# Side-chain swaps in a minibinder against mouse single-stranded DNA cytosine deaminase

The target was single-stranded DNA cytosine deaminase from Mus musculus.

Target sequence: MDSLLMKQKKFLYHFKNVRWAKGRHETYLCYVVKRRDSATSCSLDFGHLRNKSGCHVELLFLRYISDWDLDPGRCYRVTWFTSWSPCYDCARHVAEFLRWNPNLSLRIFTARLYFCEDRKAEPEGLRRLHRAGVQIGIMTFKDYFYCWNTFVENRERTFKAWEGLHENSVRLTRQLRRILLPLYEVDDLRDAFRMLGF

Starting binder: SERLRELYQELVRLARSFLAQVRDIEREAHESGDYERGERRLAAVAARAKRQMKAVLREMAAQ

Predicted structure:
């Protein structure tokens, strides 16, 4: 695990929620692990990972947490902040891992939704995670602010939002709602009107 | 009125067609790496969708 803080430019480049994510083929994952049944709720660990050759970051994290020899009598909360949402195969593996480790809970906040050639597989992967009890959301300003202050070598500079951060977060949130919830006509009209400038 | 319901359903159909085309364009641009073409295609699809939806909205307002 890499416990060093991320450089400012690296965080901003990879976590910007822009529509055209040119050259952002890697996924970064920032994590916090807490023990839920602790009176203090202190963080047990935090850090970040990136894809390595041949291995997706989600699976690297699962291998990492498996080595912890977790106490089955204690409950743990894991929070992920990811630059891309998981692909279908990773989503399936994560859901299966959580079935075998019921003392772990996971929540995922992602900067951007990952698109694949088979769009039916990607939405079903997210639905599988949702059914497994994973809270899935899109990063908002407060999430970026938290990540900046927690995972980034910020040299005491204040987080400055980029143009369109909020608008893109709202758009992505509605897209995610369509995947996870059977909300239909109103959300579709709202999104189309927004994009077309009505 | 029955006509307003028909027009509303047409508006929904147009919105869904547009959103689906956007998703396909974004996927293809990501897969090919040709984002300049993706932007041109998106602009063309958006302009057409906007004209179509405006026409439906004008008719709805005339009811």
């Amino acid at each position: 695990m890499d416990s060093l803080l991320m450089k400012q430019k690296k965080f901003l480049y990879h976590f910007k929620n822009v529509r055209w994510a040119k050259g952002r083929h890697e996924t970064y994952l920032c994590y916090v692990v807490k023990r839920r049944d602790s009176a203090t709720s202190c963080s047990l660990d935090f850090g970040h990972l990136r894809n390595k050759s041949g291995c997706h970051v989600e699976l690297l994290f699962l291998r990492y947490i498996s080595d912890w020899d977790l106490d089955p009598g204690r409950c743990y909360r894991v929070t992920w902040f990811t630059s891309w949402s998981p692909c279908y195969d990773c989503a399936r593996h994560v859901a299966e891992f959580l079935r075998w480790n019921p003392n772990l809970s996971l929540r995922i906040f992602t900067a951007r939704l990952y698109f694949c050639e088979d769009r039916k597989a990607e939405p079903e992967g997210l639905r599988r995670l949702h059914r497994a009890g994973v809270q899935i959301g899109i990063m908002t300003f407060k999430d970026y602010f938290y990540c900046w202050n927690t995972f980034v070598e910020n040299r005491e500079r204040t987080f400055k939002a980029w143009e369109g951060l909020h608008e893109n977060s709202v758009r992505l949130t509605r897209q995610l709602r369509r995947i996870l919830l059977p909300l239909y006509e109103v959300d579709d009209l709202r999104d189309a009107f927004r994009m077309l400038g009505f | 009125s029955e006509r307003l319901r028909e027009l509303y359903q047409e508006l929904v159909r147009l919105a869904r067609s547009f959103l689906a085309q956007v998703r396909d364009i974004e996927r293809e641009a990501h897969e090919s790496g040709d984002y300049e073409r993706g932007e041109r295609r998106l602009a063309a699809v958006a302009a057409r969708a906007k004209r179509q939806m405006k026409a439906v909205l004008r008719e709805m307002a005339a009811q």

All structures and effects on binding described here were predicted by computation, and none was checked by experiment.

## Y to F at position 8, H to F at 30, Y to D at 35

The starting binder could not be placed reliably, so Y8, H30 and Y35 had no assignable contacts. The mutant ranked far better and became the template. F8 lay against target E185 and L189, and F30 against A21, H25, W84 and F115. D35 met target W20 and K22, hydrogen bonding to the latter's backbone. Less polar rings may have helped seat the first helix, but no single swap could take the credit.

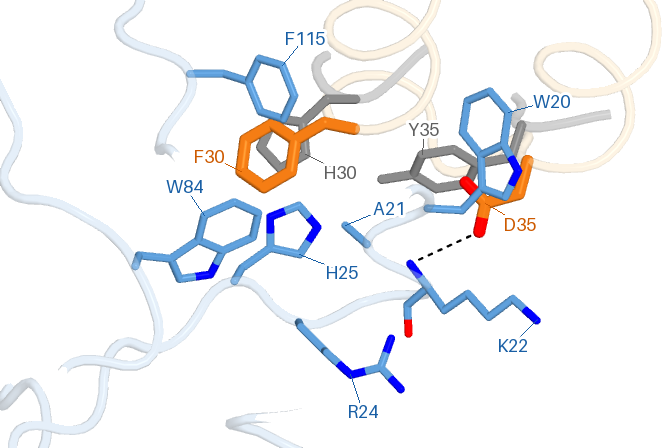
H to F at 30 and Y to D at 35 near target W20, K22, W84 and F115, with old side chains gray, new ones orange and target residues blue. In every panel, a dashed line is a polar contact in that particular model; a bond that most other predictions lack is treated as absent in the text.

## E to L at position 31, R to K at 48

Neither old residue touched the target consistently. This pair ranked better and was kept. L31 reached target E117, while K48 found no steady partner. Removing a negative charge near E117 plausibly helped, though the swaps were never separated.

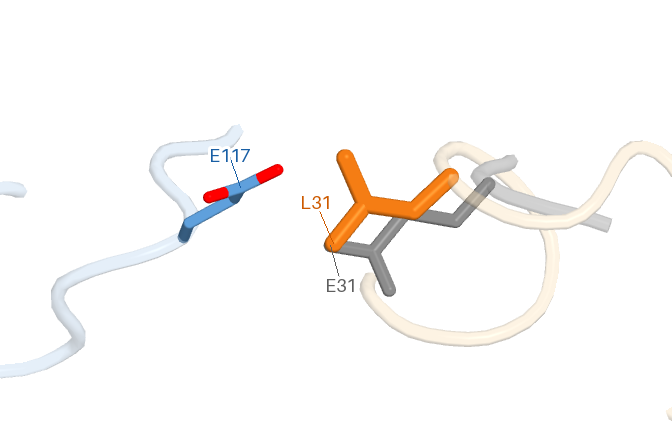
E to L at 31 beside target E117.

## Q to R at position 9, K to R at 54

Binder Q9 grazed target E185, and K54 rested on target F198. The ranking hardly moved, so the template stayed. R9 made no lasting contact and R54 only brushed F198, apparently adding nothing useful.

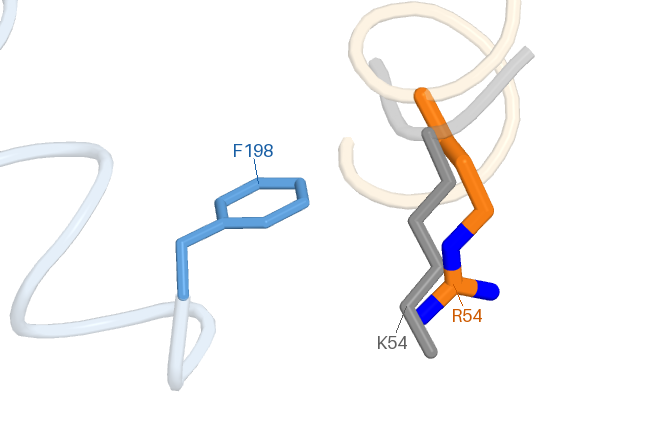
K to R at 54 beside target F198.

## Q to R at position 9, V to I at 12

Binder Q9 skimmed target E185, while V12 sat against both E185 and L189. The mutant ranked about level with the template and was set aside. I12 kept the same partners, suggesting room for an extra carbon, and R9 again went unengaged. A new salt bridge from binder R16 to target E185 brought no evident benefit.

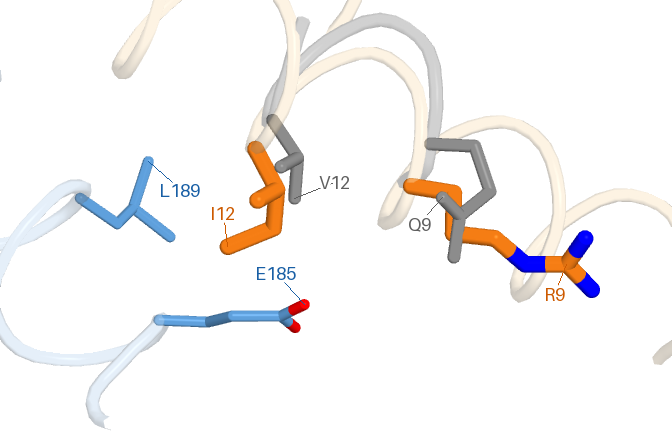
V to I at 12 and Q to R at 9 near target E185 and L189.

## R to L at position 23, F to L at 30

Binder R23 hydrogen bonded to the target backbone at L113 and Y114, leaned on F115 and formed a salt bridge with E122. F30 touched target A21, H25, W84, Y114 and F115. With two leucines, the design ranked far worse and was dropped.

L23 touched target E117 and Q175 but could replace none of arginine's polar bonds, and L30 lost Y114 and F115. Salt bridges from binder D24 and E26 to target R119 and R171 also disappeared. Losing the arginine's network seemed the likelier cause, although that swap was not isolated.

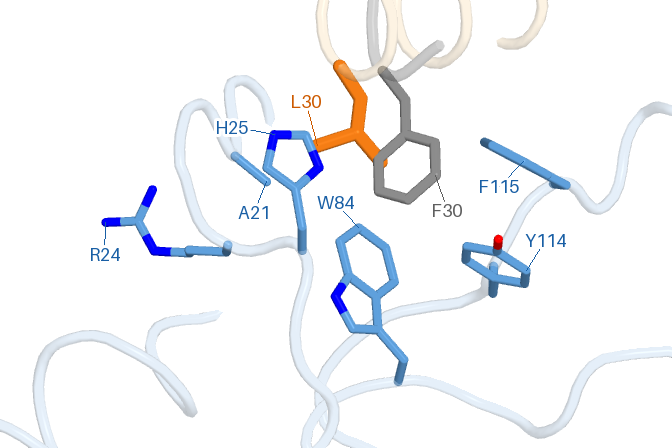
F to L at 30 among target A21, H25, W84, Y114 and F115.

## L to F at position 19, K to R at 54

Binder L19 contacted target D188, D191 and M195, and K54 lay on target F198. The result ranked better, and both swaps entered the template. F19 kept leucine's partners and added target R178 and A192, while R54 stayed on F198. The broader ring probably covered this helical surface more fully, as arginine at 54 had shown no benefit earlier.

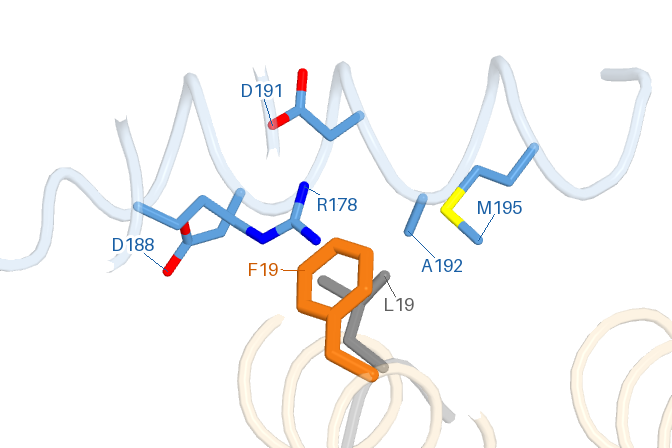
L to F at 19 against target R178, D188, D191, A192 and M195.

## Q to R at position 9, R to K at 54

In this template, Q9 hydrogen bonded to target E185 and R54 touched target F198. The ranking was essentially unchanged, and neither swap was kept. R9 lost the hydrogen bond, while K54 retained F198. That bond looked dispensable, and either long basic side chain seemed to serve at 54.

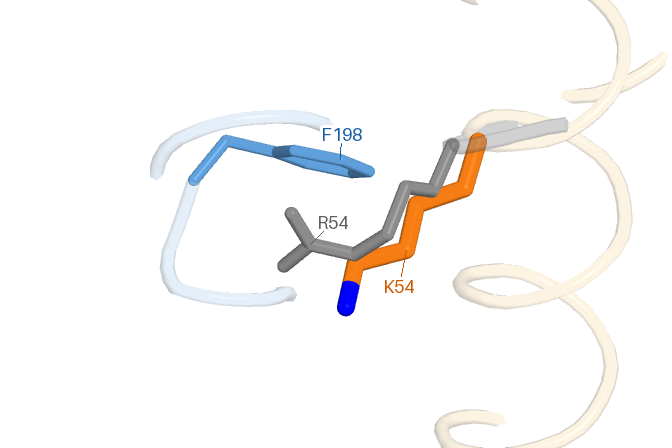
R to K at 54 beside target F198.

## F to Y at position 8, F to L at 19, F to Q at 30

Binder F8 touched target E185 and L189, F19 spanned the patch from R178 to M195, and F30 nestled among A21, R24, H25, W84 and F115. Replacing all three ranked worse, so the template held. Y8 lost target E185, and L19 lost D191 and M195. Q30 gained a hydrogen bond to the target's F115 backbone but left A21, R24 and H25. Binder R23 also lost its backbone hydrogen bonds, so the cost may have been shared among several sites.

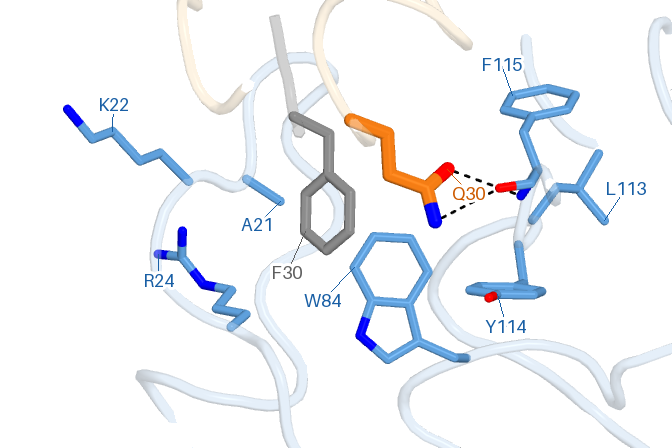
F to Q at 30 near target A21, R24, W84, Y114 and F115.

## V to I at position 12, F to L at 19

Binder V12 met target E185 and L189, and F19 covered R178, D188, D191, A192 and M195. This mutant ranked worse and was discarded. I12 preserved valine's contacts, whereas L19 held only D188 and D191. Since isoleucine had been tolerated before, the missing ring was the likely cause.

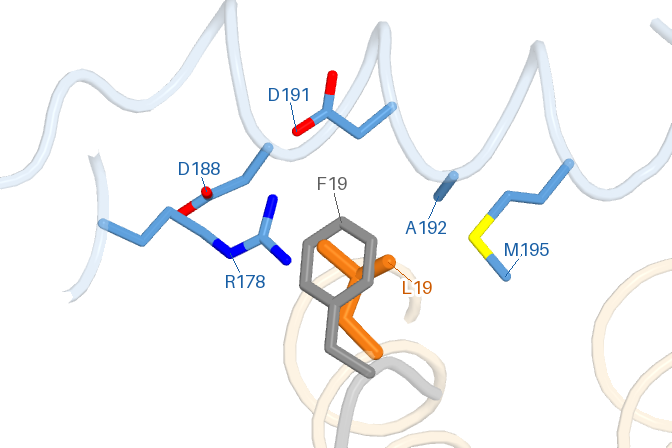
F to L at 19 against target R178, D188, D191, A192 and M195.

## F to H at position 30, D to Y at 35

Binder F30 contacted target A21, R24, H25, W84 and F115, while D35 lay against W20 and K22. Restoring the starting residues left the ranking about the same, and the template was retained. H30 kept W84 and F115, and Y35 kept both of aspartate's partners. This hinted that F8 had mattered in the first mutant, or that later swaps had made the other two unnecessary.

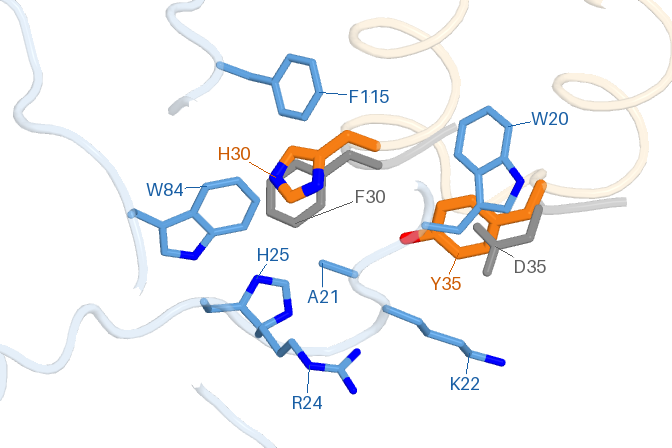
F to H at 30 and D to Y at 35 near target W20, K22, W84 and F115.

## F to L at position 19, F to H at 30, D to Y at 35

The same reversions, facing target W84, F115, W20 and K22, were combined with removing the ring between target R178 and M195. The combination ranked worse and was not kept. H30 and Y35 behaved as before, while L19 lost target A192. Only position 19 distinguished this mutant from the previous one, pointing to phenylalanine as the better fit.

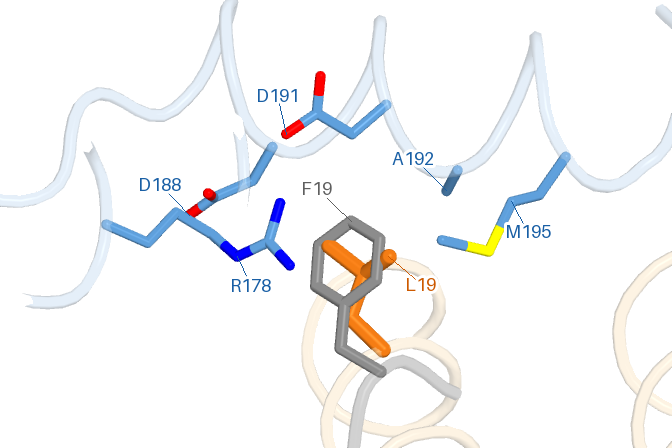
F to L at 19 beside target R178, D188, A192 and M195.

## F to V at position 18, R to W at 27, M to Y at 53

Binder F18 rested on target M195 and L196, and M53 on F193 and F198. R27 lay along target F115 and the like-charged R119, forming a salt bridge with E122. The mutant ranked far worse and was abandoned. It had no dependable placement, leaving no contacts to interpret. Lost hydrophobic bulk at 18, lost charge at 27 or crowding at 53 could each have contributed.

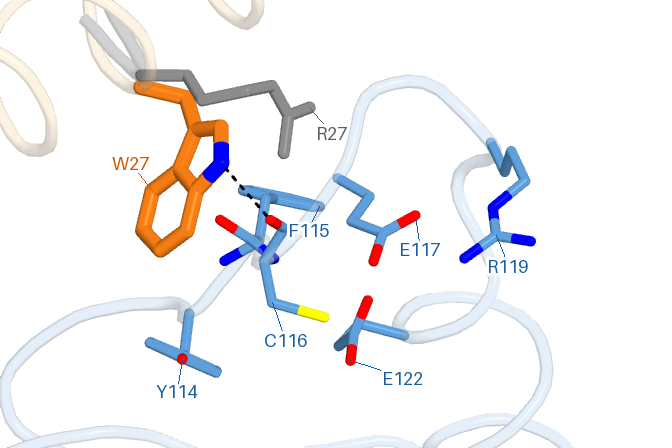
R to W at 27 near target F115, R119 and E122.

## F to Y at position 19, R to Q at 27

Binder F19 occupied the patch around target D188 and A192, and R27 paired with target E122 beside F115 and R119. These swaps ranked worse, leaving the template in place. Y19 hydrogen bonded to the target backbone at D188 and A192, and Q27 to R119 and the C116 backbone. However, position 27's salt bridge vanished, as did binder R23's bonds to the target backbone. The new bonds perhaps failed to repay those losses or the cost of burying a hydroxyl.

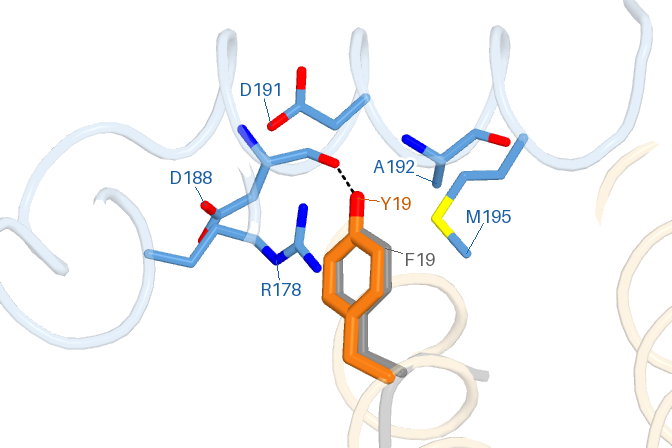
F to Y at 19 against target R178, D188, A192 and M195.

## F to L at position 19, R to K at 41

Binder F19 reached from target R178 across A192 to M195, while R41 had no regular partner. The mutant ranked worse and was passed over. K41 was equally unengaged, and L19 lost R178 and A192, again implicating the smaller side chain at 19.

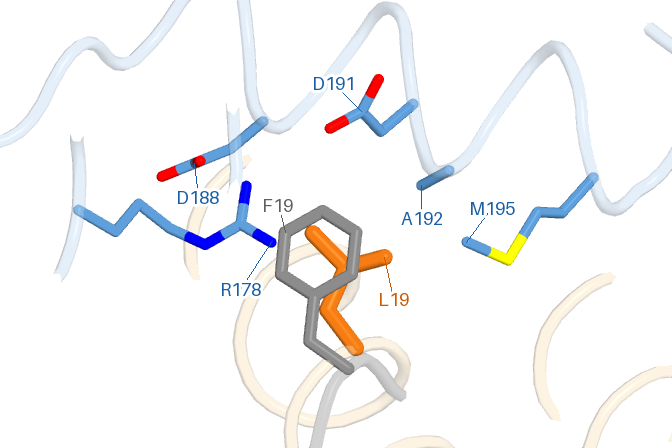
F to L at 19 near target R178, D188, D191, A192 and M195.

## R to V at position 54, L to W at 57

Both binder residues touched target F198, and L57 also met F193. No appreciable change in rank followed, and the template stood. V54 kept F198, while W57 only grazed F193, suggesting that this end of the second helix was forgiving about size.

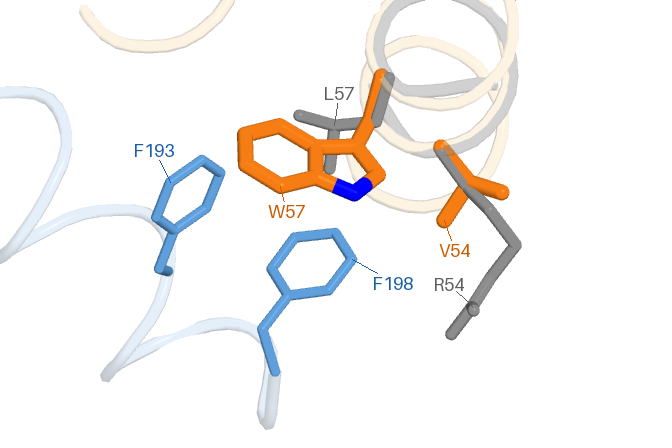
L to W at 57 and R to V at 54 beside target F193 and F198.

## The final design and what the target wants

The best design ranked far better than the start and had a confidently predicted interface. It carried the new residues F8, F19, F30, L31, D35, K48 and R54.

Final binder: SERLRELFQELVRLARSFFAQVRDIEREAFLSGDDERGERRLAAVAAKAKRQMRAVLREMAAQ

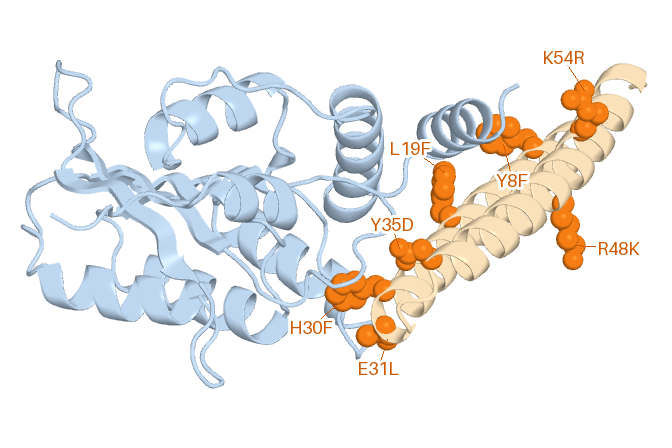
The final complex, with the target pale blue, the binder pale orange and changed side chains as orange spheres.

The predictions most clearly favored phenylalanine at binder position 19, against target R178, D188, D191, A192 and M195. They also appeared to favor arginines at 23 and 27, pairing with target E122, with R23 also bonding to the target's loop backbone. Phenylalanine at 8, leucine at 31 and the hydrophobic F18 and M53 were worth keeping, although their support, like that for the arginines, came from combined swaps.

Position 30 accepted phenylalanine or histidine against target W84 and F115, and positions 9, 12, 35, 54 and 57 tolerated the alternatives tried. The models argued against leucine at 19 and, less directly, against tyrosine there, uncharged replacements for R23 or R27, and losing the ring at 30.